The target was the Mce-associated membrane protein from Nocardiopsis.

Target sequence: MAVTGCATDVSDPVSEPTRTPPALAAPASPSPEELALDAYRGMWGVVVEGSHEGAVGHPDLEEYASGQALELTTAMLHGAVATGEPATDPEVVDSDLTGSPATVSVEDCVDDSTWVVEDENEGMEGGSRLVAATVVANDGEWRVDDLWLESYGSC

Starting binder sequence: PTLAELKERMLSAKRAFLRAMNDYQRERHRDKDSREAQEARERFKAALDEYIRRREAYREAKRQ

Folding the sequences together gives this model.
Amino acid sequence: MAVTGCATDVSDPVSEPTRTPPALAAPASPSPEELALDAYRGMWGVVVEGSHEGAVGHPDLEEYASGQALELTTAMLHGAVATGEPATDPEVVDSDLTGSPATVSVEDCVDDSTWVVEDENEGMEGGSRLVAATVVANDGEWRVDDLWLESYGSC
Amino acid sequence: PTLAELKERMLSAKRAFLRAMNDYQRERHRDKDSREAQEARERFKAALDEYIRRREAYREAKRQ
Repeated sequence: MAVTGCATDVSDPVSEPTRTPPALAAPASPSPEELALDAYRGMWGVVVEGSHEGAVGHPDLEEYASGQALELTTAMLHGAVATGEPATDPEVVDSDLTGSPATVSVEDCVDDSTWVVEDENEGMEGGSRLVAATVVANDGEWRVDDLWLESYGSC
Repeated sequence: PTLAELKERMLSAKRAFLRAMNDYQRERHRDKDSREAQEARERFKAALDEYIRRREAYREAKRQ
């Protein structure tokens, strides 16, 4: 019949398409950037665990760090006993996933004021500073390969 | 040496270690393969070892 009728038709209640509200699934596997952040957070986790035990080095650091970053984090574990942990909130600031090795650049304003070393804090600096990390993939394993620590107060 | 003196020796070595670590980071940033970076790395390692030794001396004296 009328061909020119403009019908504002609200919904077709019929069989279906299903009108299930969309629940957006999270990605099934982590991105390279998420894997890199996991390595960075894992590195700090081992350092903190070792610090609570008064460790000198820690064998699990090699799971999360390599190169200069492994050397530096091993040196952070020098046998002092600490409580607490640094506050971290890392952010990916760049990725080069086509390189050899693939790299992810991370920046983090690390606040170590609640990470307290027993009996050794007199006259020592603490608080917030920028940490820049380069995370690399070798054979599918992401490890922090380089760390740069800015001065306290840099963030 | 007194316990207080041993503690101050440990803290002095800690400060020297932290300075050496920062110096190594700077030299490595300039040129990781330079002689200067290699020398800074060795000073950093030596400062760490000395700091560890002085802490152990302090801890031993505390246990006495």

Every structure and binding outcome here was computed rather than measured.

The first step made two changes to the starting binder, Met10→Phe and Lys14→Tyr, and predicted binding moved sharply downward. Both positions lay on the binder's first helix, against target Glu120. Phe10 kept that contact, but Tyr14 gave up the lysine's salt bridge to Glu120 and its hydrogen bond to that residue's backbone, retaining only the packing on target Met124. The pose also shifted. Removing a positive charge beside an acidic loop was a plausible cost, though neither change was tested alone. The starting design remained the baseline.

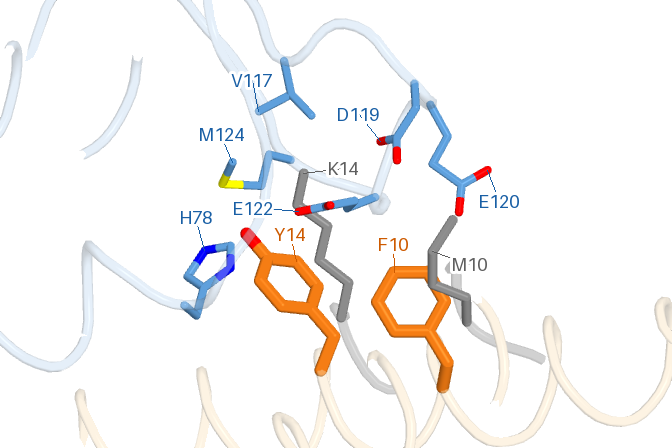
Lys14→Tyr and Met10→Phe near target Glu120 and Met124, with old side chains in gray, new ones in orange and target residues in blue. In every panel, a dashed line is a polar contact in that particular model; the text goes by what most predictions agree on, which may be fewer bonds.

Met10→Gln with Arg41→Pro was flagged for a large drop in predicted affinity. In the baseline, Met10 rested on target Glu120, and Arg41, on the second helix, formed a salt bridge with target Glu71. The variant could not be placed reliably on the target. Proline carries no charge and lacks the backbone hydrogen that a helix uses, so it may have harmed both contact and fold.

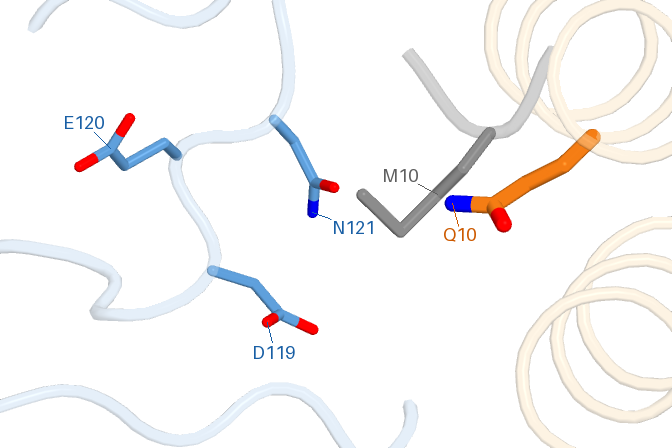
Met10→Gln beside target Asp119, Glu120 and Asn121.

In silico, the affinity of the Leu11→Arg and Arg55→Glu variant fell far below the baseline's. Leu11 had lain against target Glu120 and Met124, while Arg55 had hydrogen-bonded to target His78 and paired with Glu120. No dependable pose emerged, but reversing the charge at position 55 would be expected to turn attraction to Glu120 into repulsion.

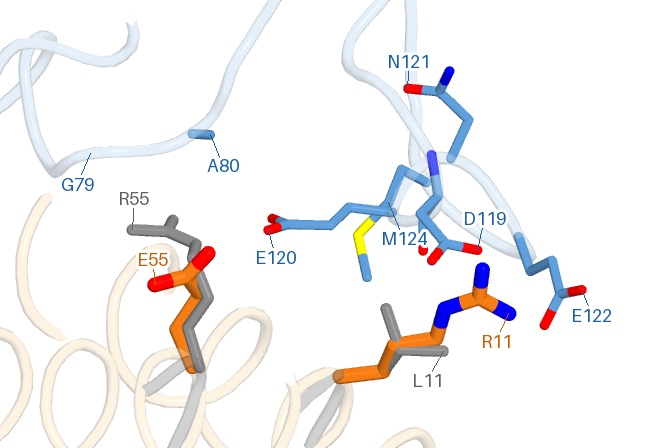
Arg55→Glu and Leu11→Arg laid onto the earlier design's pose, near target Gly79, Ala80, Glu120 and Met124.

For Met10→Phe with Tyr51→Phe, the direction of predicted binding was steeply downward. Phe10 still met target Glu120. Phe51 stayed against target His78 but, lacking the hydroxyl, lost its hydrogen bond and packing with Glu120. Binder Lys7 also let go of target Asp119, and binder Leu11 of Glu120. The hydroxyl may have helped hold this loop, although Phe10 could have shared the blame.

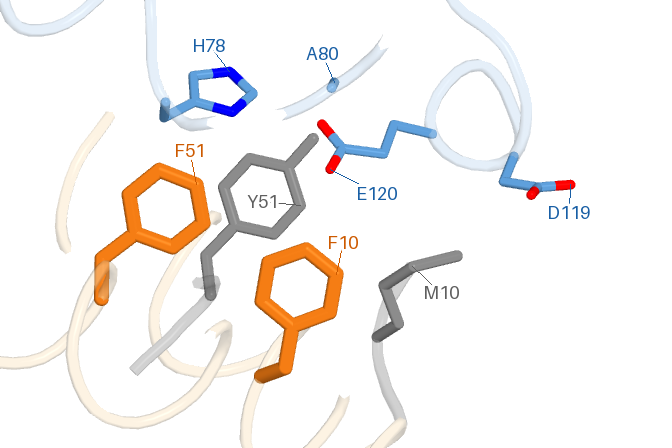
Tyr51→Phe and Met10→Phe with target His78, Ala80, Asp119 and Glu120.

The check on Lys14→Tyr with Ile52→Val showed modelled affinity down by a wide margin. Tyr14 again kept target Met124 and lost both polar links to Glu120, while the shorter Val52 only grazed target His78. New contacts elsewhere, including a salt bridge from binder Arg28 to target Asp145, apparently could not make up for the looser hold on the loops.

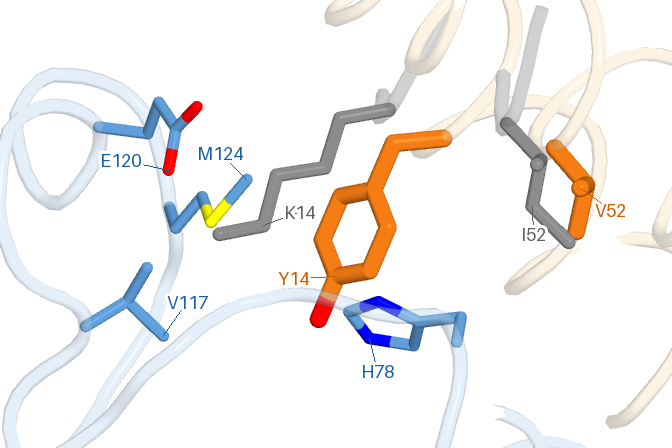
Lys14→Tyr and Ile52→Val with target His78, Val117, Glu120 and Met124.

With Met10→His and Tyr58→His, computed affinity declined greatly relative to the baseline. His10 lost the methionine's packing on target Glu120 and only brushed Asp119. Tyr58 had both packed against target Asp119 and hydrogen-bonded to it, whereas His58 made no lasting contact. Histidine can donate a hydrogen bond too, but it probably lacked the reach of tyrosine.

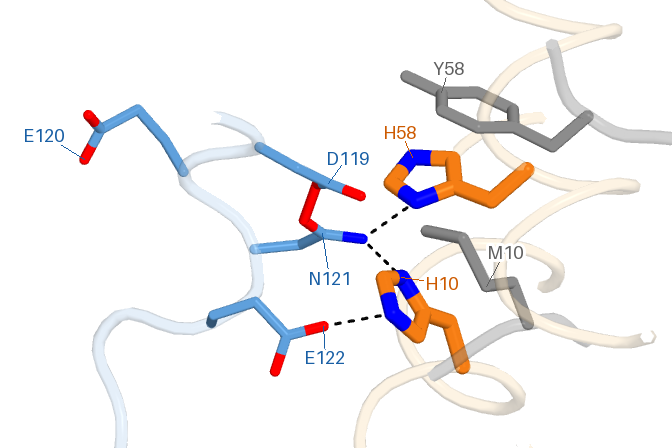
Met10→His and Tyr58→His beside target Asp119, Glu120 and Glu122.

Lys14→Arg and Arg41→Phe sent predicted binding far downward. Arg14 preserved the salt bridge to target Glu120 but not the backbone hydrogen bond, and Phe41 touched target Glu71 without pairing with its charge. Binder Ile52 also lost target His78, and binder Arg55 its salt bridge to Glu120. The cost may have come from arginine's different geometry, from the missing charge at position 41, or from both.

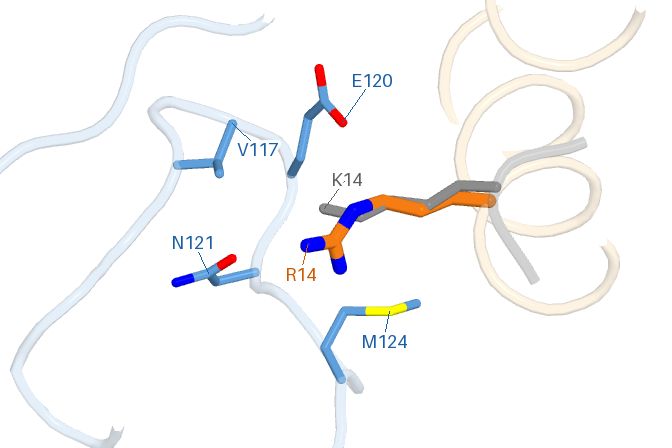
Lys14→Arg with target Val117, Glu120, Asn121 and Met124.

Gln25→Trp with Arg59→Phe was marked as much weaker in predicted affinity. Trp25 kept the packing on target Trp148 and Leu149 and added Leu72, but lost the glutamine's hydrogen bond to the Leu149 backbone. Phe59 lost the arginine's bond to the backbone of target Gly79 and merely skimmed the acidic loop. Extra aromatic surface seemed a poor exchange for these polar contacts.

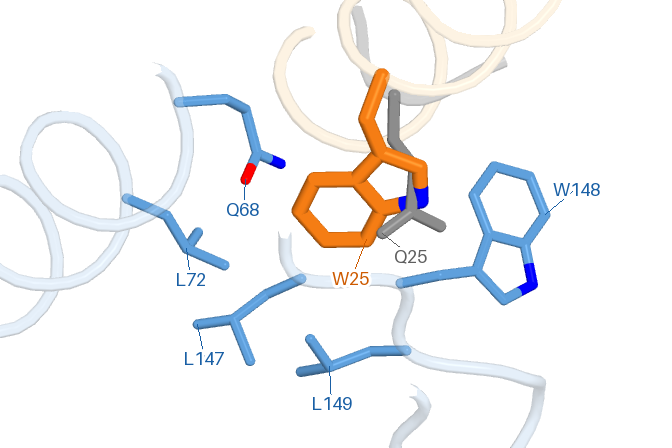
Gln25→Trp among target Gln68, Leu72, Trp148 and Leu149.

In silico, the Leu11→Phe and Phe44→Ile variant bound far more weakly than the baseline. Leu11 had contacted target Glu120 and Met124, and Phe44 had covered Glu71 and Ala75 on the target's helix. Both changes preserved hydrophobicity, which suggested that shape mattered, but without a trustworthy pose the cause stayed open.

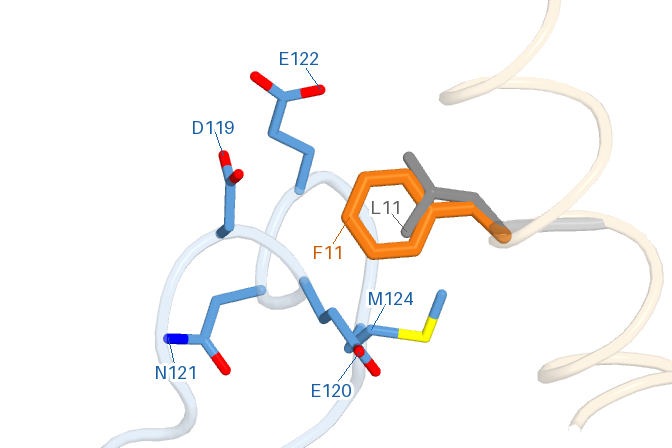
Leu11→Phe laid onto the earlier design's pose, near target Asp119, Glu120 and Met124.

For Lys14→Trp with Ile52→Ser, predicted binding pointed strongly downward. Trp14 lay against target His78 and Met124 but made neither of the lysine's bonds to Glu120, and the small, polar Ser52 no longer reached His78. Every replacement for Lys14 had thus lost the backbone hydrogen bond, a possible common cause, though each came with a second change.

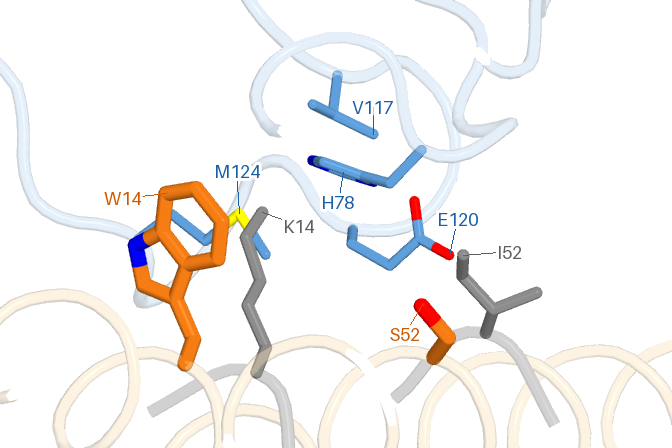
Lys14→Trp and Ile52→Ser with target His78, Glu120 and Met124.

Phe17→Asn with Tyr24→His was flagged for a rise in predicted affinity, and both changes entered the baseline. Phe17 had packed against target Ala75 and His78, while Asn17 had no stable partner on the target. His24 lost the tyrosine's hydrogen bond to target Glu71 and scarcely touched it. Binder Lys62 gained a salt bridge to target Glu118, but those from binder Lys7 to Asp119 and Arg55 to Glu120 disappeared, as did the contact of binder Leu11 with target Met124. The contacts, mostly losses, did not explain the improvement.

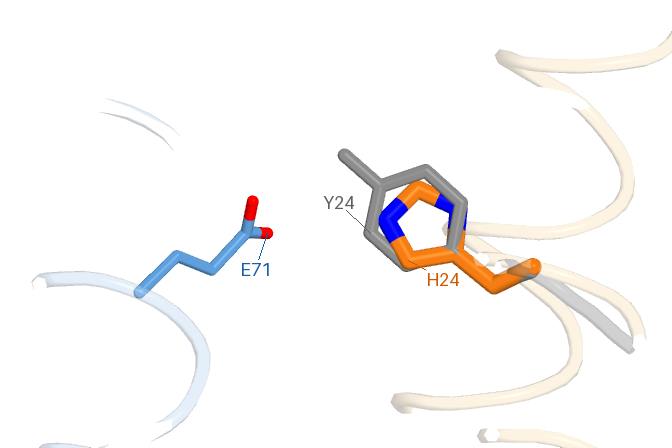
Tyr24→His beside target Glu71.

With Arg26→Ile and Leu48→Trp, computed affinity dropped far below the new baseline's. Arg26 had only grazed target Trp148, and Ile26 held no contact. Leu48 had sat against target Ala75 and His78, but the variant adopted a different pose, with Trp48 on target Ala55, His58 and Pro59 and hydrogen-bonded to the Gly57 backbone. The indole may have been too large for the leucine's place.

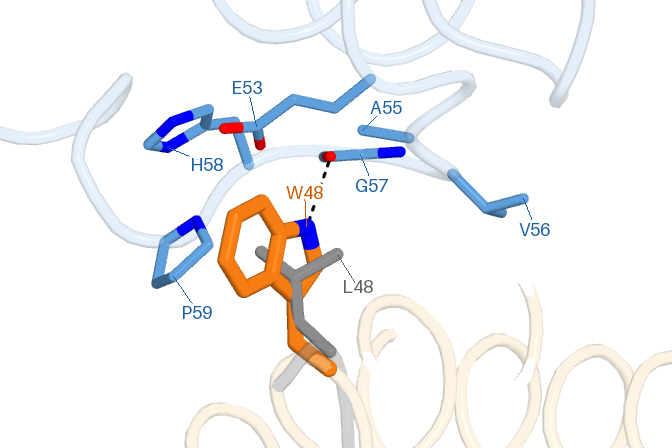
Leu48→Trp near target Ala55, Gly57, His58 and Pro59, with the old binder laid onto the new pose.

Leu11→His and Arg41→Pro took predicted binding sharply downward. The changes removed a hydrophobic contact with target Glu120 and the charged partner of target Glu71, and the variant's placement was uncertain. This matched the earlier Pro41 variant and again fitted a disturbed second helix, without isolating the proline.

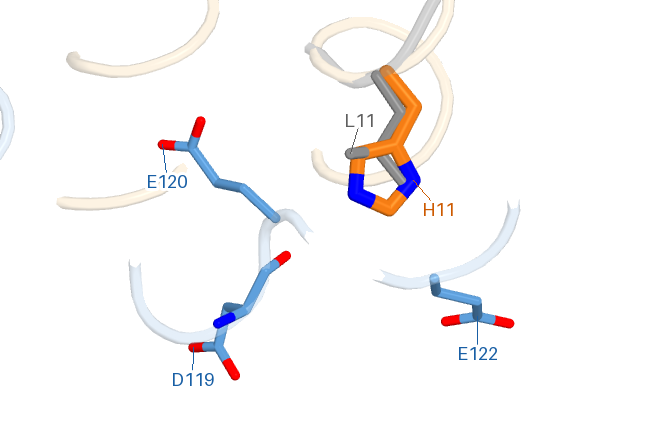
Leu11→His laid onto the earlier design's pose, beside target Asp119, Glu120 and Glu122.

The check on Arg41→Tyr with Tyr51→Ser showed a large loss of modelled affinity. No reliable pose was available, but tyrosine could not replace the salt bridge to target Glu71, and serine was probably too short to span target His78 and Glu120 as Tyr51 had. All the replacements tried for Arg41 removed its charge, so helix breaking need not have been the only problem with proline.

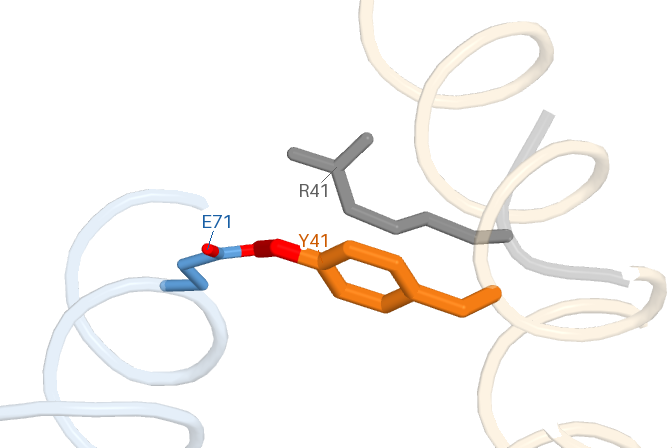
Arg41→Tyr beside target Glu71.

In silico, the Lys45→Asn and Arg55→Lys variant's affinity declined steeply from the baseline. Lys45 had made no persistent target contact, whereas Arg55 had hydrogen-bonded to both the backbone and side chain of target His78 and leaned on Ala80. The variant found no convincing pose. Lysine kept the charge at position 55, so arginine's branched hydrogen-bonding group may have been what mattered, although asparagine could also have weakened the helix.

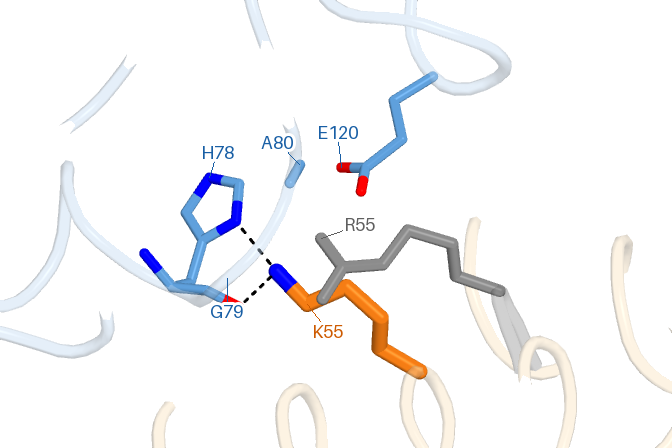
Arg55→Lys with target His78, Gly79, Ala80 and Glu120.

For Leu18→Ile with Tyr58→Trp, the direction of predicted binding was far downward. Leu18 had made only glancing contact with target Met124, while Tyr58 had hydrogen-bonded to target Asp119. The new contacts could not be established. Like histidine earlier, tryptophan lacked the tyrosine hydroxyl, and the β-branched isoleucine may have suited the helix less well.

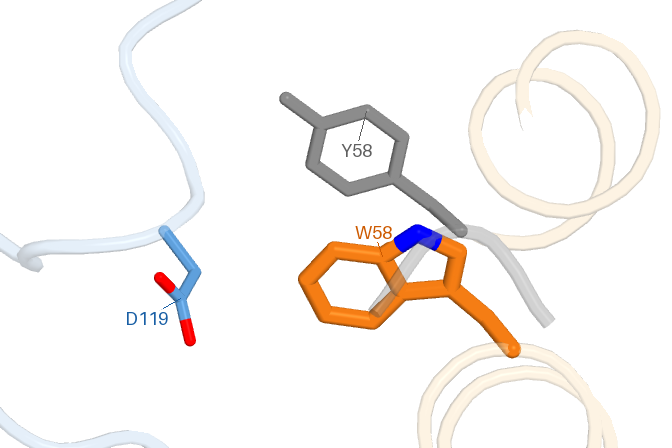
Tyr58→Trp beside target Asp119.

Leu18→Tyr with Gln25→Arg was marked as much lower in predicted affinity. Gln25 had rested on target Trp148 and bonded to the backbone of Leu149 in the same strand. No firm pose was obtained. Arginine, like tryptophan before it, may have been unable to reproduce that bond, and a bulkier residue at position 18, near target Met124, may have added to the cost.

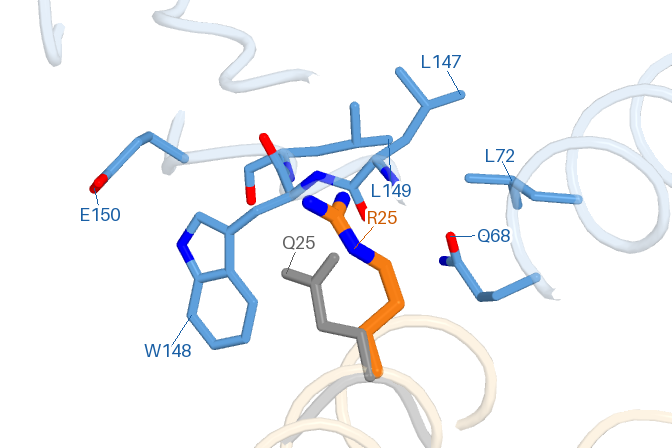
Gln25→Arg laid onto the earlier design's pose, near target Leu72, Trp148 and Leu149.

With His24→Tyr and Arg28→Tyr, computed affinity improved over the baseline, and both changes were kept. The restored Tyr24 regained its hydrogen bond to target Glu71 and packed against Glu71 and Leu72. Tyr28 stayed on target Gln68 but gave up the arginine's salt bridge to Asp146, which binder His29 now contacted. The longer reach of tyrosine at position 24 was a plausible source of the gain, but the two changes were not separated.

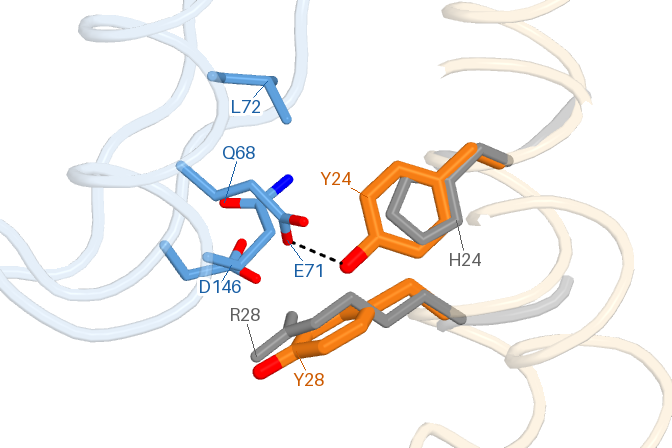
Arg28→Tyr and His24→Tyr with target Gln68, Glu71, Leu72 and Asp146.

That step gave the best design overall, with far better predicted binding than the start. Because position 24 had returned to tyrosine, it differed from the start only by Phe17→Asn and Arg28→Tyr.

Final binder sequence: PTLAELKERMLSAKRANLRAMNDYQREYHRDKDSREAQEARERFKAALDEYIRRREAYREAKRQ

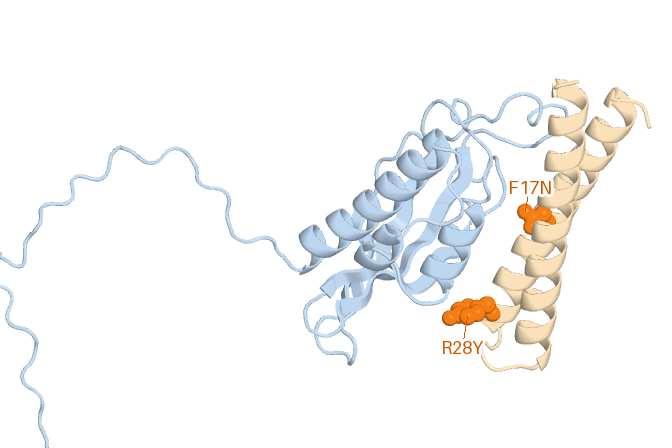
The whole final complex, with the target in pale blue, the binder in pale orange and the side chains that differ from the start as orange spheres.

The predictions favored a binder that met the target's acidic loop, from Glu118 to Glu122, with positive charges and well-placed hydrogen-bond donors. In the best design, binder Lys14 and Tyr51 held target Glu120, binder Tyr58 held Asp119, and binder Lys7, Arg59 and Lys62 added salt bridges, with Met10 and Leu11 supplying nonpolar packing. Around target His78, the preference was for arginine at binder position 55 and medium-sized aliphatic side chains at 48 and 52. The target's helix was best served by binder Arg41 and Tyr24 at Glu71, and by binder Met21 and Phe44 on its hydrophobic face, while binder Gln25 and His29 bonded to the target strand. Binder position 17 did not need an aromatic ring, nor position 28 a charge.

The predictions disfavored variants that replaced Lys14, Arg41 or Arg55, even where the charge was preserved, as well as those that removed the tyrosine at 51 or 58, enlarged position 25 or 48, or put proline in the second helix. Since every step paired two changes, these preferences were inferences about individual positions. Taken together, they favored keeping the reach and geometry of the polar contacts over adding bulk.